Design review of a minibinder against a DNA-binding protein

A lysine stands out at the binding site of this DNA-binding protein, a positive charge on the same helical face as a row of leucine, isoleucine and valine side chains. A 91-residue minibinder is modelled against this surface. Every structure here, and every gain, loss or unchanged result, is a computed estimate rather than a measurement.

Target sequence: MHKPDLADLVYGKIEGLQGSTKKLANEITDLVFDKIVETLKSGQEVAIAGFGVFKVKDRKARTARNPKTGAPVQVPASKVPKFRPAKPFKEAVK

Starting binder: GMEDALKEVERIIDDALADPDVSSNEVILIAIMLGLIALFMGRSREVKQLGLNAIIAAVRFDKNGGSKKDLLRSLKKIAKEAIRIVKPENQ

A model of the two together, with the target as the first chain:
Amino acid sequence: MHKPDLADLVYGKIEGLQGSTKKLANEITDLVFDKIVETLKSGQEVAIAGFGVFKVKDRKARTARNPKTGAPVQVPASKVPKFRPAKPFKEAVK
Amino acid sequence: GMEDALKEVERIIDDALADPDVSSNEVILIAIMLGLIALFMGRSREVKQLGLNAIIAAVRFDKNGGSKKDLLRSLKKIAKEAIRIVKPENQ
Repeated sequence: MHKPDLADLVYGKIEGLQGSTKKLANEITDLVFDKIVETLKSGQEVAIAGFGVFKVKDRKARTARNPKTGAPVQVPASKVPKFRPAKPFKEAVK
Repeated sequence: GMEDALKEVERIIDDALADPDVSSNEVILIAIMLGLIALFMGRSREVKQLGLNAIIAAVRFDKNGGSKKDLLRSLKKIAKEAIRIVKPENQ
């Protein structure tokens, strides 16, 4: 399933309501994902009840070892997006 | 249930109204959250239409800009009306 398929599902939900269009369904779909990314970029979490939490995890700089040579390797600090599923989501997919 | 979710969104709207530093992205996400709750959990065409109206307002605000506080006030009216409709005594 790709983003246009999601927009088709959105259109199915809004079809028949005043102001509904396929263009609007595409705009709704894009807005949801774009604003999740933008919110995470600003340092804030996105919590969706019953679904989960999108957040950014800070990974500290550290020194690791090359497993072939034993030589030290510097691993820089980074930011990693993470998704933590809510319990109802975990249960639904079992 | 749906009433509790809508009341939580109303509290979030009130917090955003009181926050002088609320971002446009936050206001848009509040509108989307309210809209999706009403659109997908609502059982009547009236509640679903309120949900869509909130989302349309978010799309317009994202494209054209505007007053964050005016959008939040509009979202509060939508949330209050949706809550009124879905209360058990009104179903």

The lysine is target Lys35. At the start, binder Asn25 hydrogen-bonds to it, Asp62 forms a salt bridge with it, and Ile28 and Leu29 lie against it. The binder's second and third helices also cover target Leu24, Ile28, Leu31 and Val32, and extend to Ile14 and the loop around Leu17. Each step is made on, and compared with, the working design, meaning the best variant up to that point.

Step 1, Lys48Leu in the binder's third helix, leaves predicted binding about the same. Either side chain rests against target Leu17, which suggests that this contact needs only a stretch of hydrocarbon, something lysine already supplies. The working design keeps Lys48.

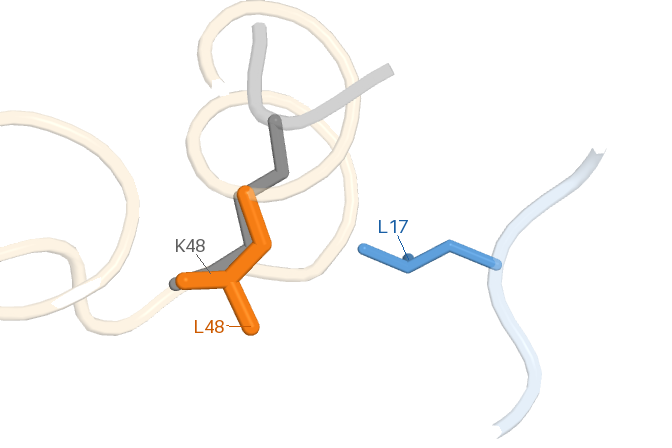
Lys48Leu beside target Leu17, with the old side chain gray, the new one orange and target residues blue, as in all the close-ups. Each close-up shows one of several predicted models, with close polar atoms joined by dashes; the description keeps to bonds found in a majority of the models.

Step 2 combines Met33Gln and Leu39Val in the second helix, for a predicted gain. Met33 has no stable partner, whereas glutamine lies against target Ile48 and hydrogen-bonds to the backbone of Ala49. An amide is well suited to exposed backbone groups. Valine retains leucine's contact with target Ile14 and adds Lys13. Either substitution could be responsible, and both enter the working design.

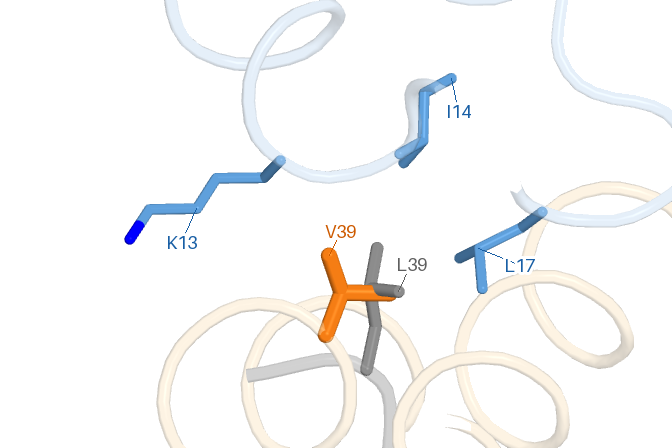
Leu39Val with target Lys13, Ile14 and Leu17.

Step 3, Glu8Phe in the first helix with Ile32Phe in the second, is expected to hurt. Glu8 only grazes target Ala49, and Phe8 finds no lasting contact. Phe32 meets target Leu31 and Val32 just as isoleucine does. The contacts give no clear cause, though a rigid ring may fit poorly against these branched side chains. Neither substitution is kept.

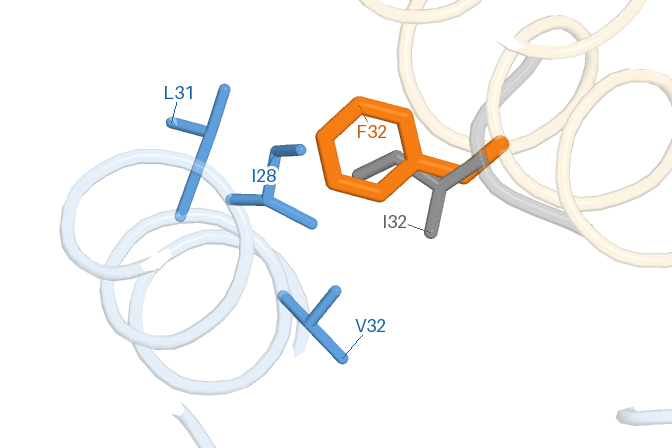
Ile32Phe with target Ile28, Leu31 and Val32.

Step 4 introduces Ile12Met in the first helix and Ile32Leu in the second, and the variant is more likely to bind, by the model. Ile12 scarcely reaches target Ala49, while the longer methionine settles against both Ala47 and Ala49. Nearby, binder Glu8 closes on Ala49, and Gln33 adds a hydrogen bond to the backbone of target Ala47. Leu32 keeps isoleucine's partners, target Leu31 and Val32. The new contacts cluster near methionine, but leucine's shape may also contribute. Both substitutions carry forward.

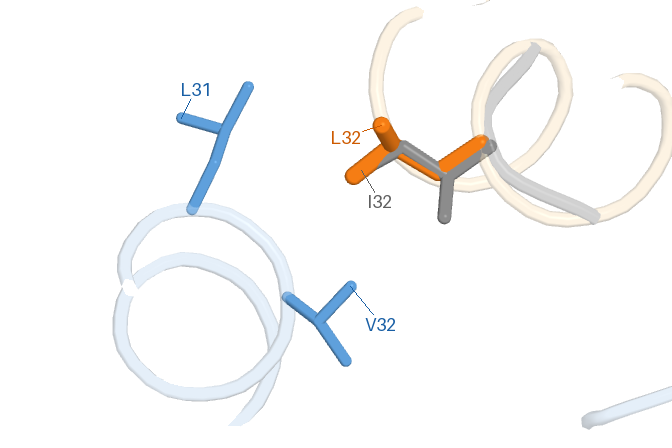
Ile32Leu against target Leu31 and Val32.

Step 5, Glu26Asn with Leu32Tyr in the second helix, brings a large predicted loss. Asn26 preserves the hydrogen bond to target Gln44 and adds one to the backbone of Glu45. Tyr32 still meets target Leu31 and Val32, but binder Ile28 and Asp62 both lose Leu31. The bulky ring plausibly holds its neighbors away from the target helix, although the pairing leaves that unproven. The working design is unchanged.

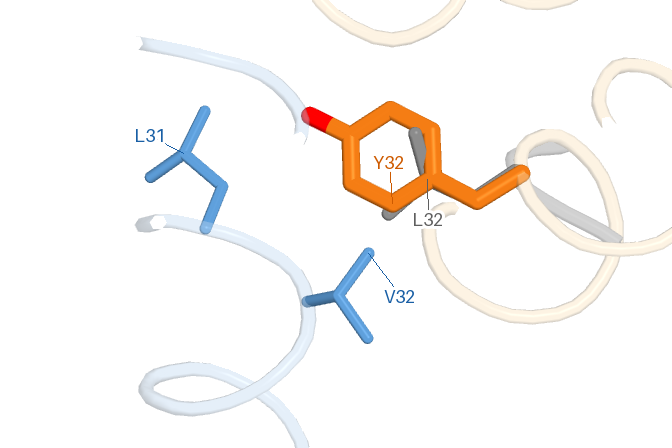
Leu32Tyr against target Leu31 and Val32.

Step 6 pairs Arg45Ala and Leu52Phe in the third helix, with no appreciable change in predicted binding. Alanine gives up arginine's hydrogen bond to the target Gly16 backbone and its contact with Leu17. Phe52 adds target Gly19 and Leu24 to leucine's partners, Ile14, Leu17 and Ser20. Binder Glu8, Leu29 and Val59 also gain contacts, while Gln49 lets go of target Leu17 and Gln18. These effects may cancel, and the pair is set aside.

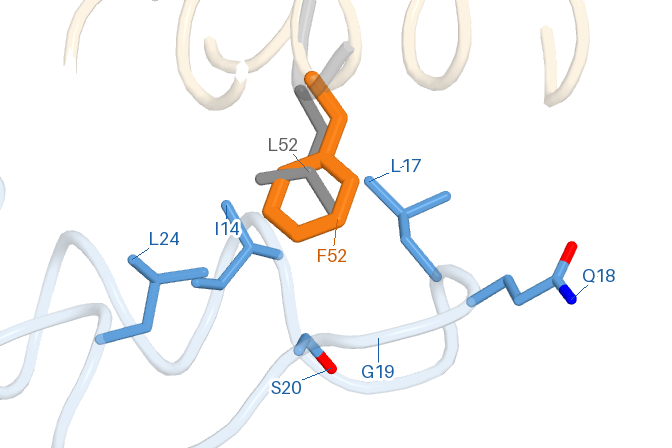
Leu52Phe among target Ile14, Leu17, Gln18, Gly19, Ser20 and Leu24.

In step 7, Leu32Met alone is predicted to be neutral. Methionine holds target Leu31 and Val32 and extends to target Ile28, while binder Leu29 picks up target Ile36. The position seems to accept a flexible nonpolar chain, without benefiting from the extra reach. Leu32 stays.

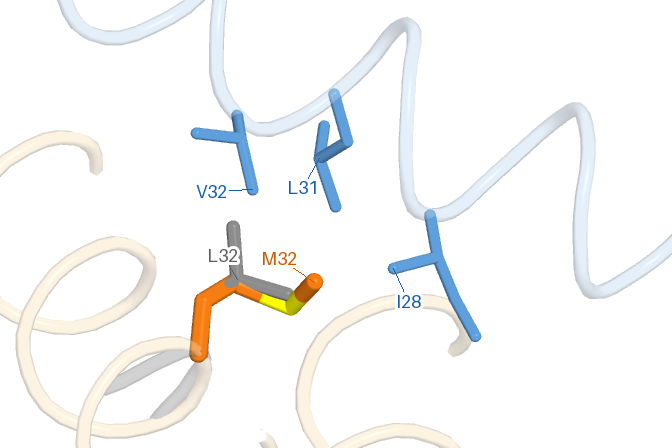
Leu32Met with target Ile28, Leu31 and Val32.

Step 8, Leu36Ala in the second helix, makes the design less likely to bind, by the model. Leucine only brushes target Ile28 and Val32, and alanine has no consistent contact. Farther away, binder Glu26 loses its hydrogen bond to target Gln44, and binder Val39 loses target Ile14. Leu36 may therefore support the seating of the whole helix despite its faint direct contact. It remains in the working design.

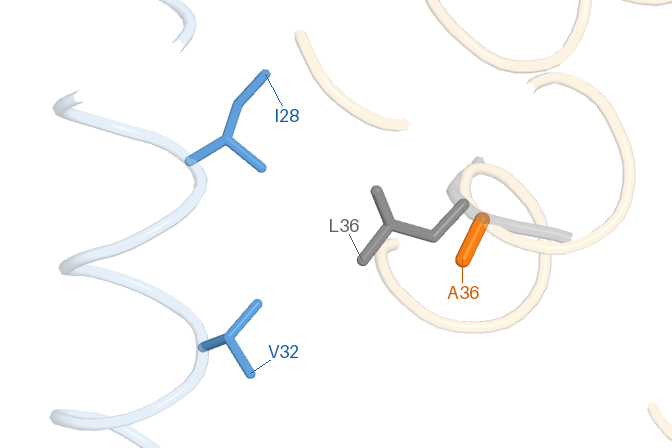
Leu36Ala near target Ile28 and Val32.

For step 9, Met12His with Arg45Phe, the result is a predicted loss. The more polar histidine gives up target Ala47 and Ala49. Binder Glu8 also leaves Ala49, and the hydrogen bonds from binder Gln33 to target Ala47 and from binder Glu26 to target Gln44 disappear. Phe45 still touches target Leu17 but cannot replace arginine's bond to the Gly16 backbone. With both ends of the interface disturbed, the cost cannot be assigned to one substitution. Both are dropped.

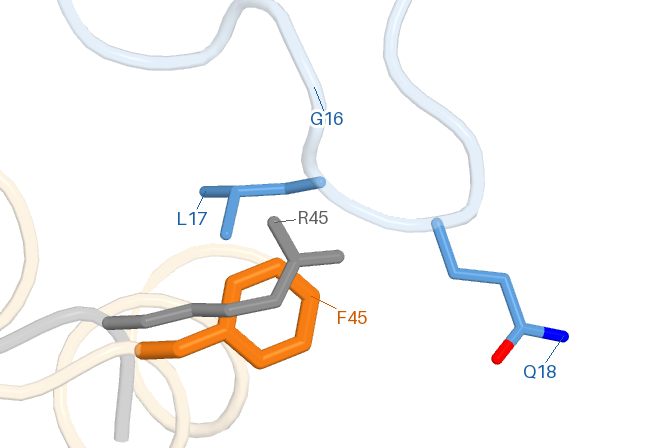
Arg45Phe beside target Gly16, Leu17 and Gln18.

Step 10 joins Val39Leu to Arg45Leu, a combination expected to hurt. Leu39, the starting residue, touches target Lys13 and Ile14 as valine does. Leu45 loses the hydrogen bond to target Gly16 and only skims Leu17. That looser hold on the loop is a possible cause, but step 6 removes arginine with no net loss, so position 39 may matter too. Val39 and Arg45 stay.

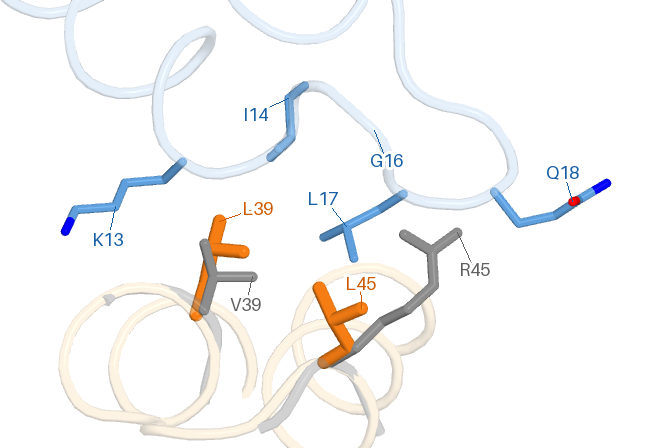
Val39Leu and Arg45Leu with target Lys13, Ile14, Gly16, Leu17 and Gln18.

Step 11 places Ser23Tyr in the loop before the second helix, and the modelled likelihood of binding hardly moves. Tyrosine leans on target Gln44, which serine only just reaches, but binder Glu26 loses its hydrogen bond to the same residue. This looks like an even trade, and Ser23 is retained.

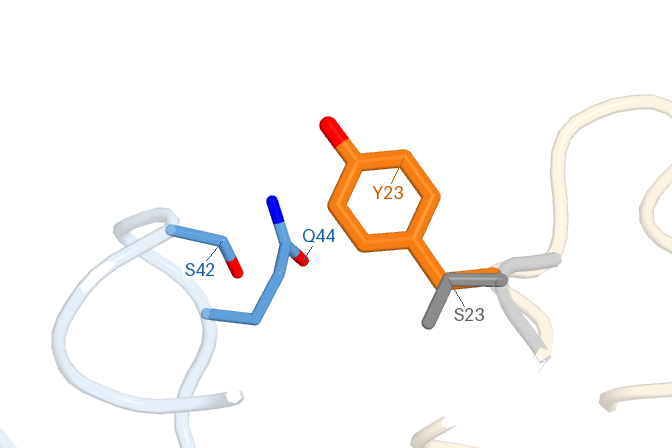
Ser23Tyr near target Ser42 and Gln44.

Step 12, Glu8Lys in the first helix with Asn25Glu in the second, is expected to hurt considerably. Lys8 remains against target Ala49, though binder Met12 loses that contact. Glu25 still lies along target Lys35, but it lacks asparagine's hydrogen bond and sits close to target Glu38. An acid might seem a natural partner for the lysine, yet repulsion from the neighboring glutamate may outweigh the attraction. The charge reversal at position 8 could add to the cost. Neither is adopted.

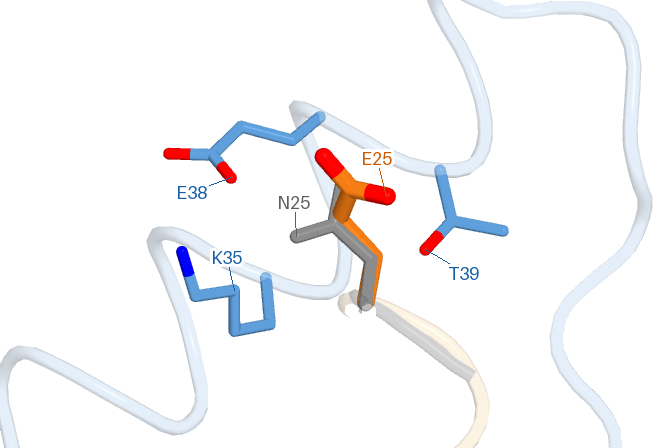
Asn25Glu with target Lys35, Glu38 and Thr39.

Step 13, Ile55Leu in the third helix, gives a predicted gain. Both isomers contact target Ile28, but with leucine, binder Val59 on the next turn gains contact with target Leu24 and Glu27. Moving the side-chain branch away from the backbone may let this helix sit more snugly. Leu55 joins the working design.

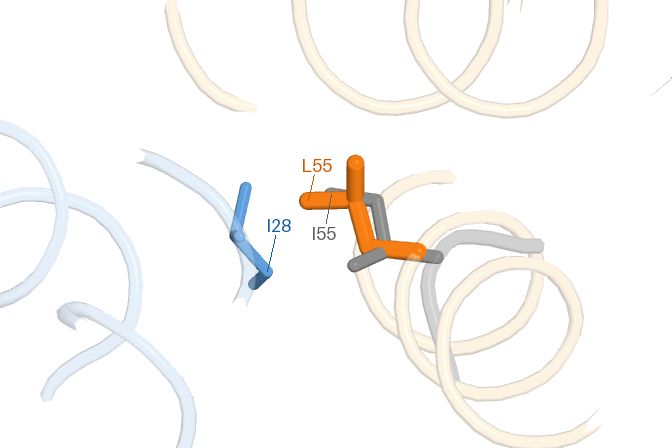
Ile55Leu against target Ile28.

Step 14, Glu26Thr in the second helix, is expected neither to help nor to hurt. Glu26 makes only glancing contact with target Gln44 in the current working design, whereas threonine hydrogen-bonds to it. Binder Phe40 also reaches target Leu9. A hydrogen bond at the rim competes with water, which may explain the lack of benefit. Glu26 stays.

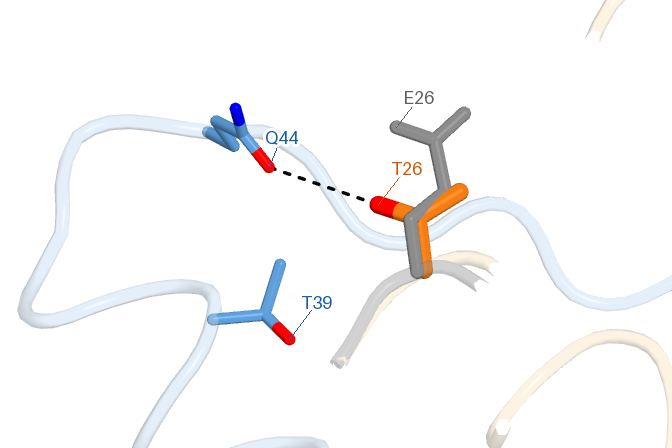
Glu26Thr near target Thr39 and Gln44.

With Leu55Arg and Lys63Leu in the third helix, step 15 is far less likely to bind, by the model. Arg55 still touches target Ile28, but brings a charge to a nonpolar patch. Leu63 forfeits the salt bridge to target Glu27 and finds no replacement, and binder Val59 loses target Leu24. Both a partly buried charge and a missing ion pair could contribute. The working design keeps Leu55 and Lys63.

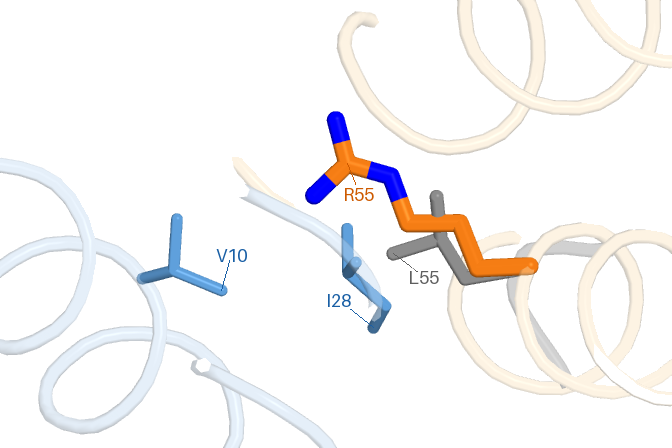
Leu55Arg with target Val10 and Ile28.

Step 16, Asp62Leu in the third helix, produces a predicted loss. Leucine preserves the contact with target Leu31 but cannot form the salt bridge to Lys35. Binder Val59 also loses target Glu27, and binder Lys63 comes near the like-charged target Lys23, while binder Ile56 gains target Gly19. As a lone substitution, this suggests that the acid supplies something nonpolar contact cannot. Asp62 is retained.

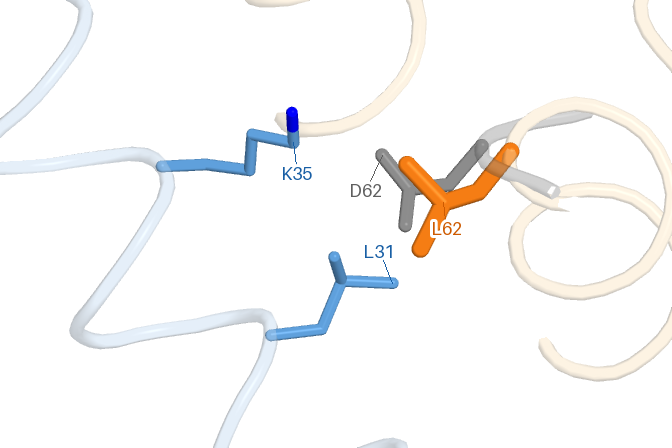
Asp62Leu beside target Leu31 and Lys35.

Step 17 makes the loop substitution Ser23Glu, and predicted binding holds level. Like serine, glutamate only grazes target Gln44, now along with Ser42. Binder Asn25 gains a hydrogen bond to target Glu38 without evident benefit. Position 23 appears to be peripheral, and it stays serine.

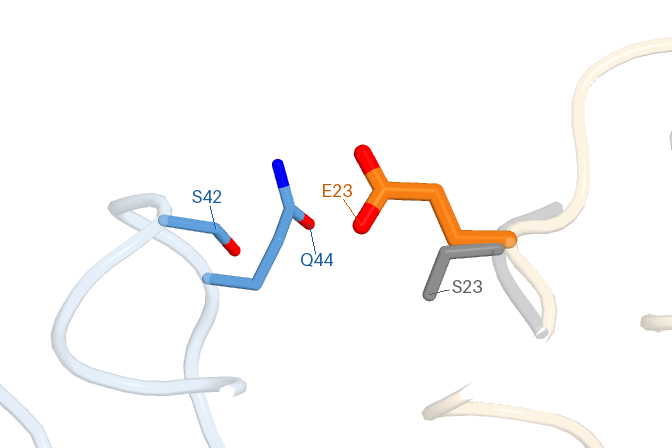
Ser23Glu near target Ser42 and Gln44.

Step 18, Val9Trp in the first helix with Ile28Ala in the second, is expected to hurt. Tryptophan turns valine's faint touch on target Ala49 into a full contact, but binder Glu8 loses Ala49, and Met12 loses both Ala47 and Ala49. Binder Ala28 keeps target Lys35 but no longer reaches Leu31. New contacts from binder Leu29 to target Thr39 and from binder Val59 to target Ile28 apparently do not compensate. Crowding by the ring and a gap left by alanine are both plausible causes, and neither substitution is kept.

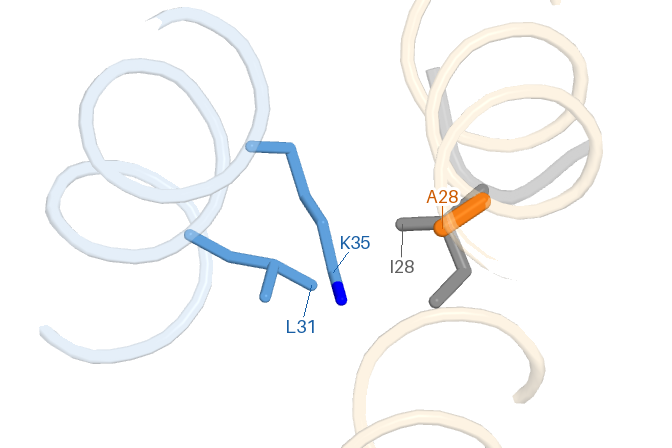
Binder Ile28Ala with target Leu31 and Lys35.

The best design overall is the working design from step 13, which carries Ile12Met, Ile32Leu, Met33Gln, Leu39Val and Ile55Leu. By the model it is far more likely to bind than the start, and its interface is predicted with confidence.

Final binder: GMEDALKEVERMIDDALADPDVSSNEVILIALQLGLIAVFMGRSREVKQLGLNALIAAVRFDKNGGSKKDLLRSLKKIAKEAIRIVKPENQ

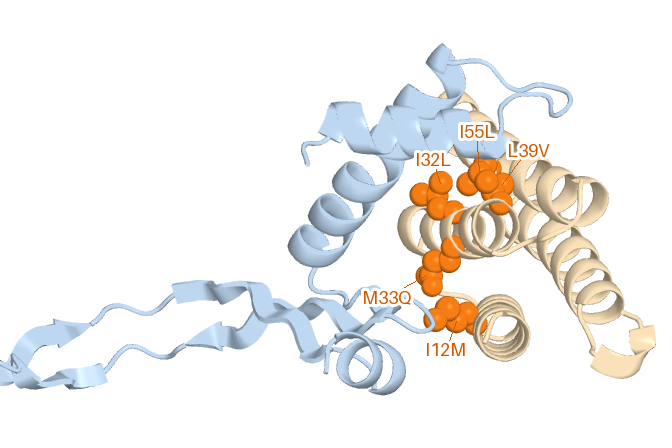
The whole final complex, with the target pale blue, the binder pale orange and the side chains that differ from the start as orange spheres.

The predictions favor an aliphatic center against this target. Binder Ile28 and Leu32 cover target Leu31 and Val32, binder Leu55 meets target Ile28, and binder Ile56 and Val59 meet target Leu24, with Leu36 apparently in support. Leucine and methionine serve about equally at position 32, while leucine is preferred to isoleucine at 55. On one flank, the favored design sets Met12 against target Ala47 and Ala49 and offers their backbone the amide of Gln33. On the other, nonpolar Val39 and Leu52 cover target Ile14, while Arg45 and Gln49 hydrogen-bond to the target's loop backbone. Much of the evidence for these flanks comes from paired substitutions.

Around target Lys35, the predictions favor an acid at binder position 62 and a neutral amide at 25, with a lysine at 63 to pair with target Glu27. The substitutions tried alone at 23, 26 and 48 make little difference. The clearest changes to avoid are trimming Leu36 to alanine and replacing Asp62 with a nonpolar residue. With less certainty, because each comes with a second substitution, the predictions also disfavor aromatic rings at 32, a charge at 55, an acid at 25 beside target Glu38, a small residue at binder position 28, and first-helix changes that displace Met12 from the target.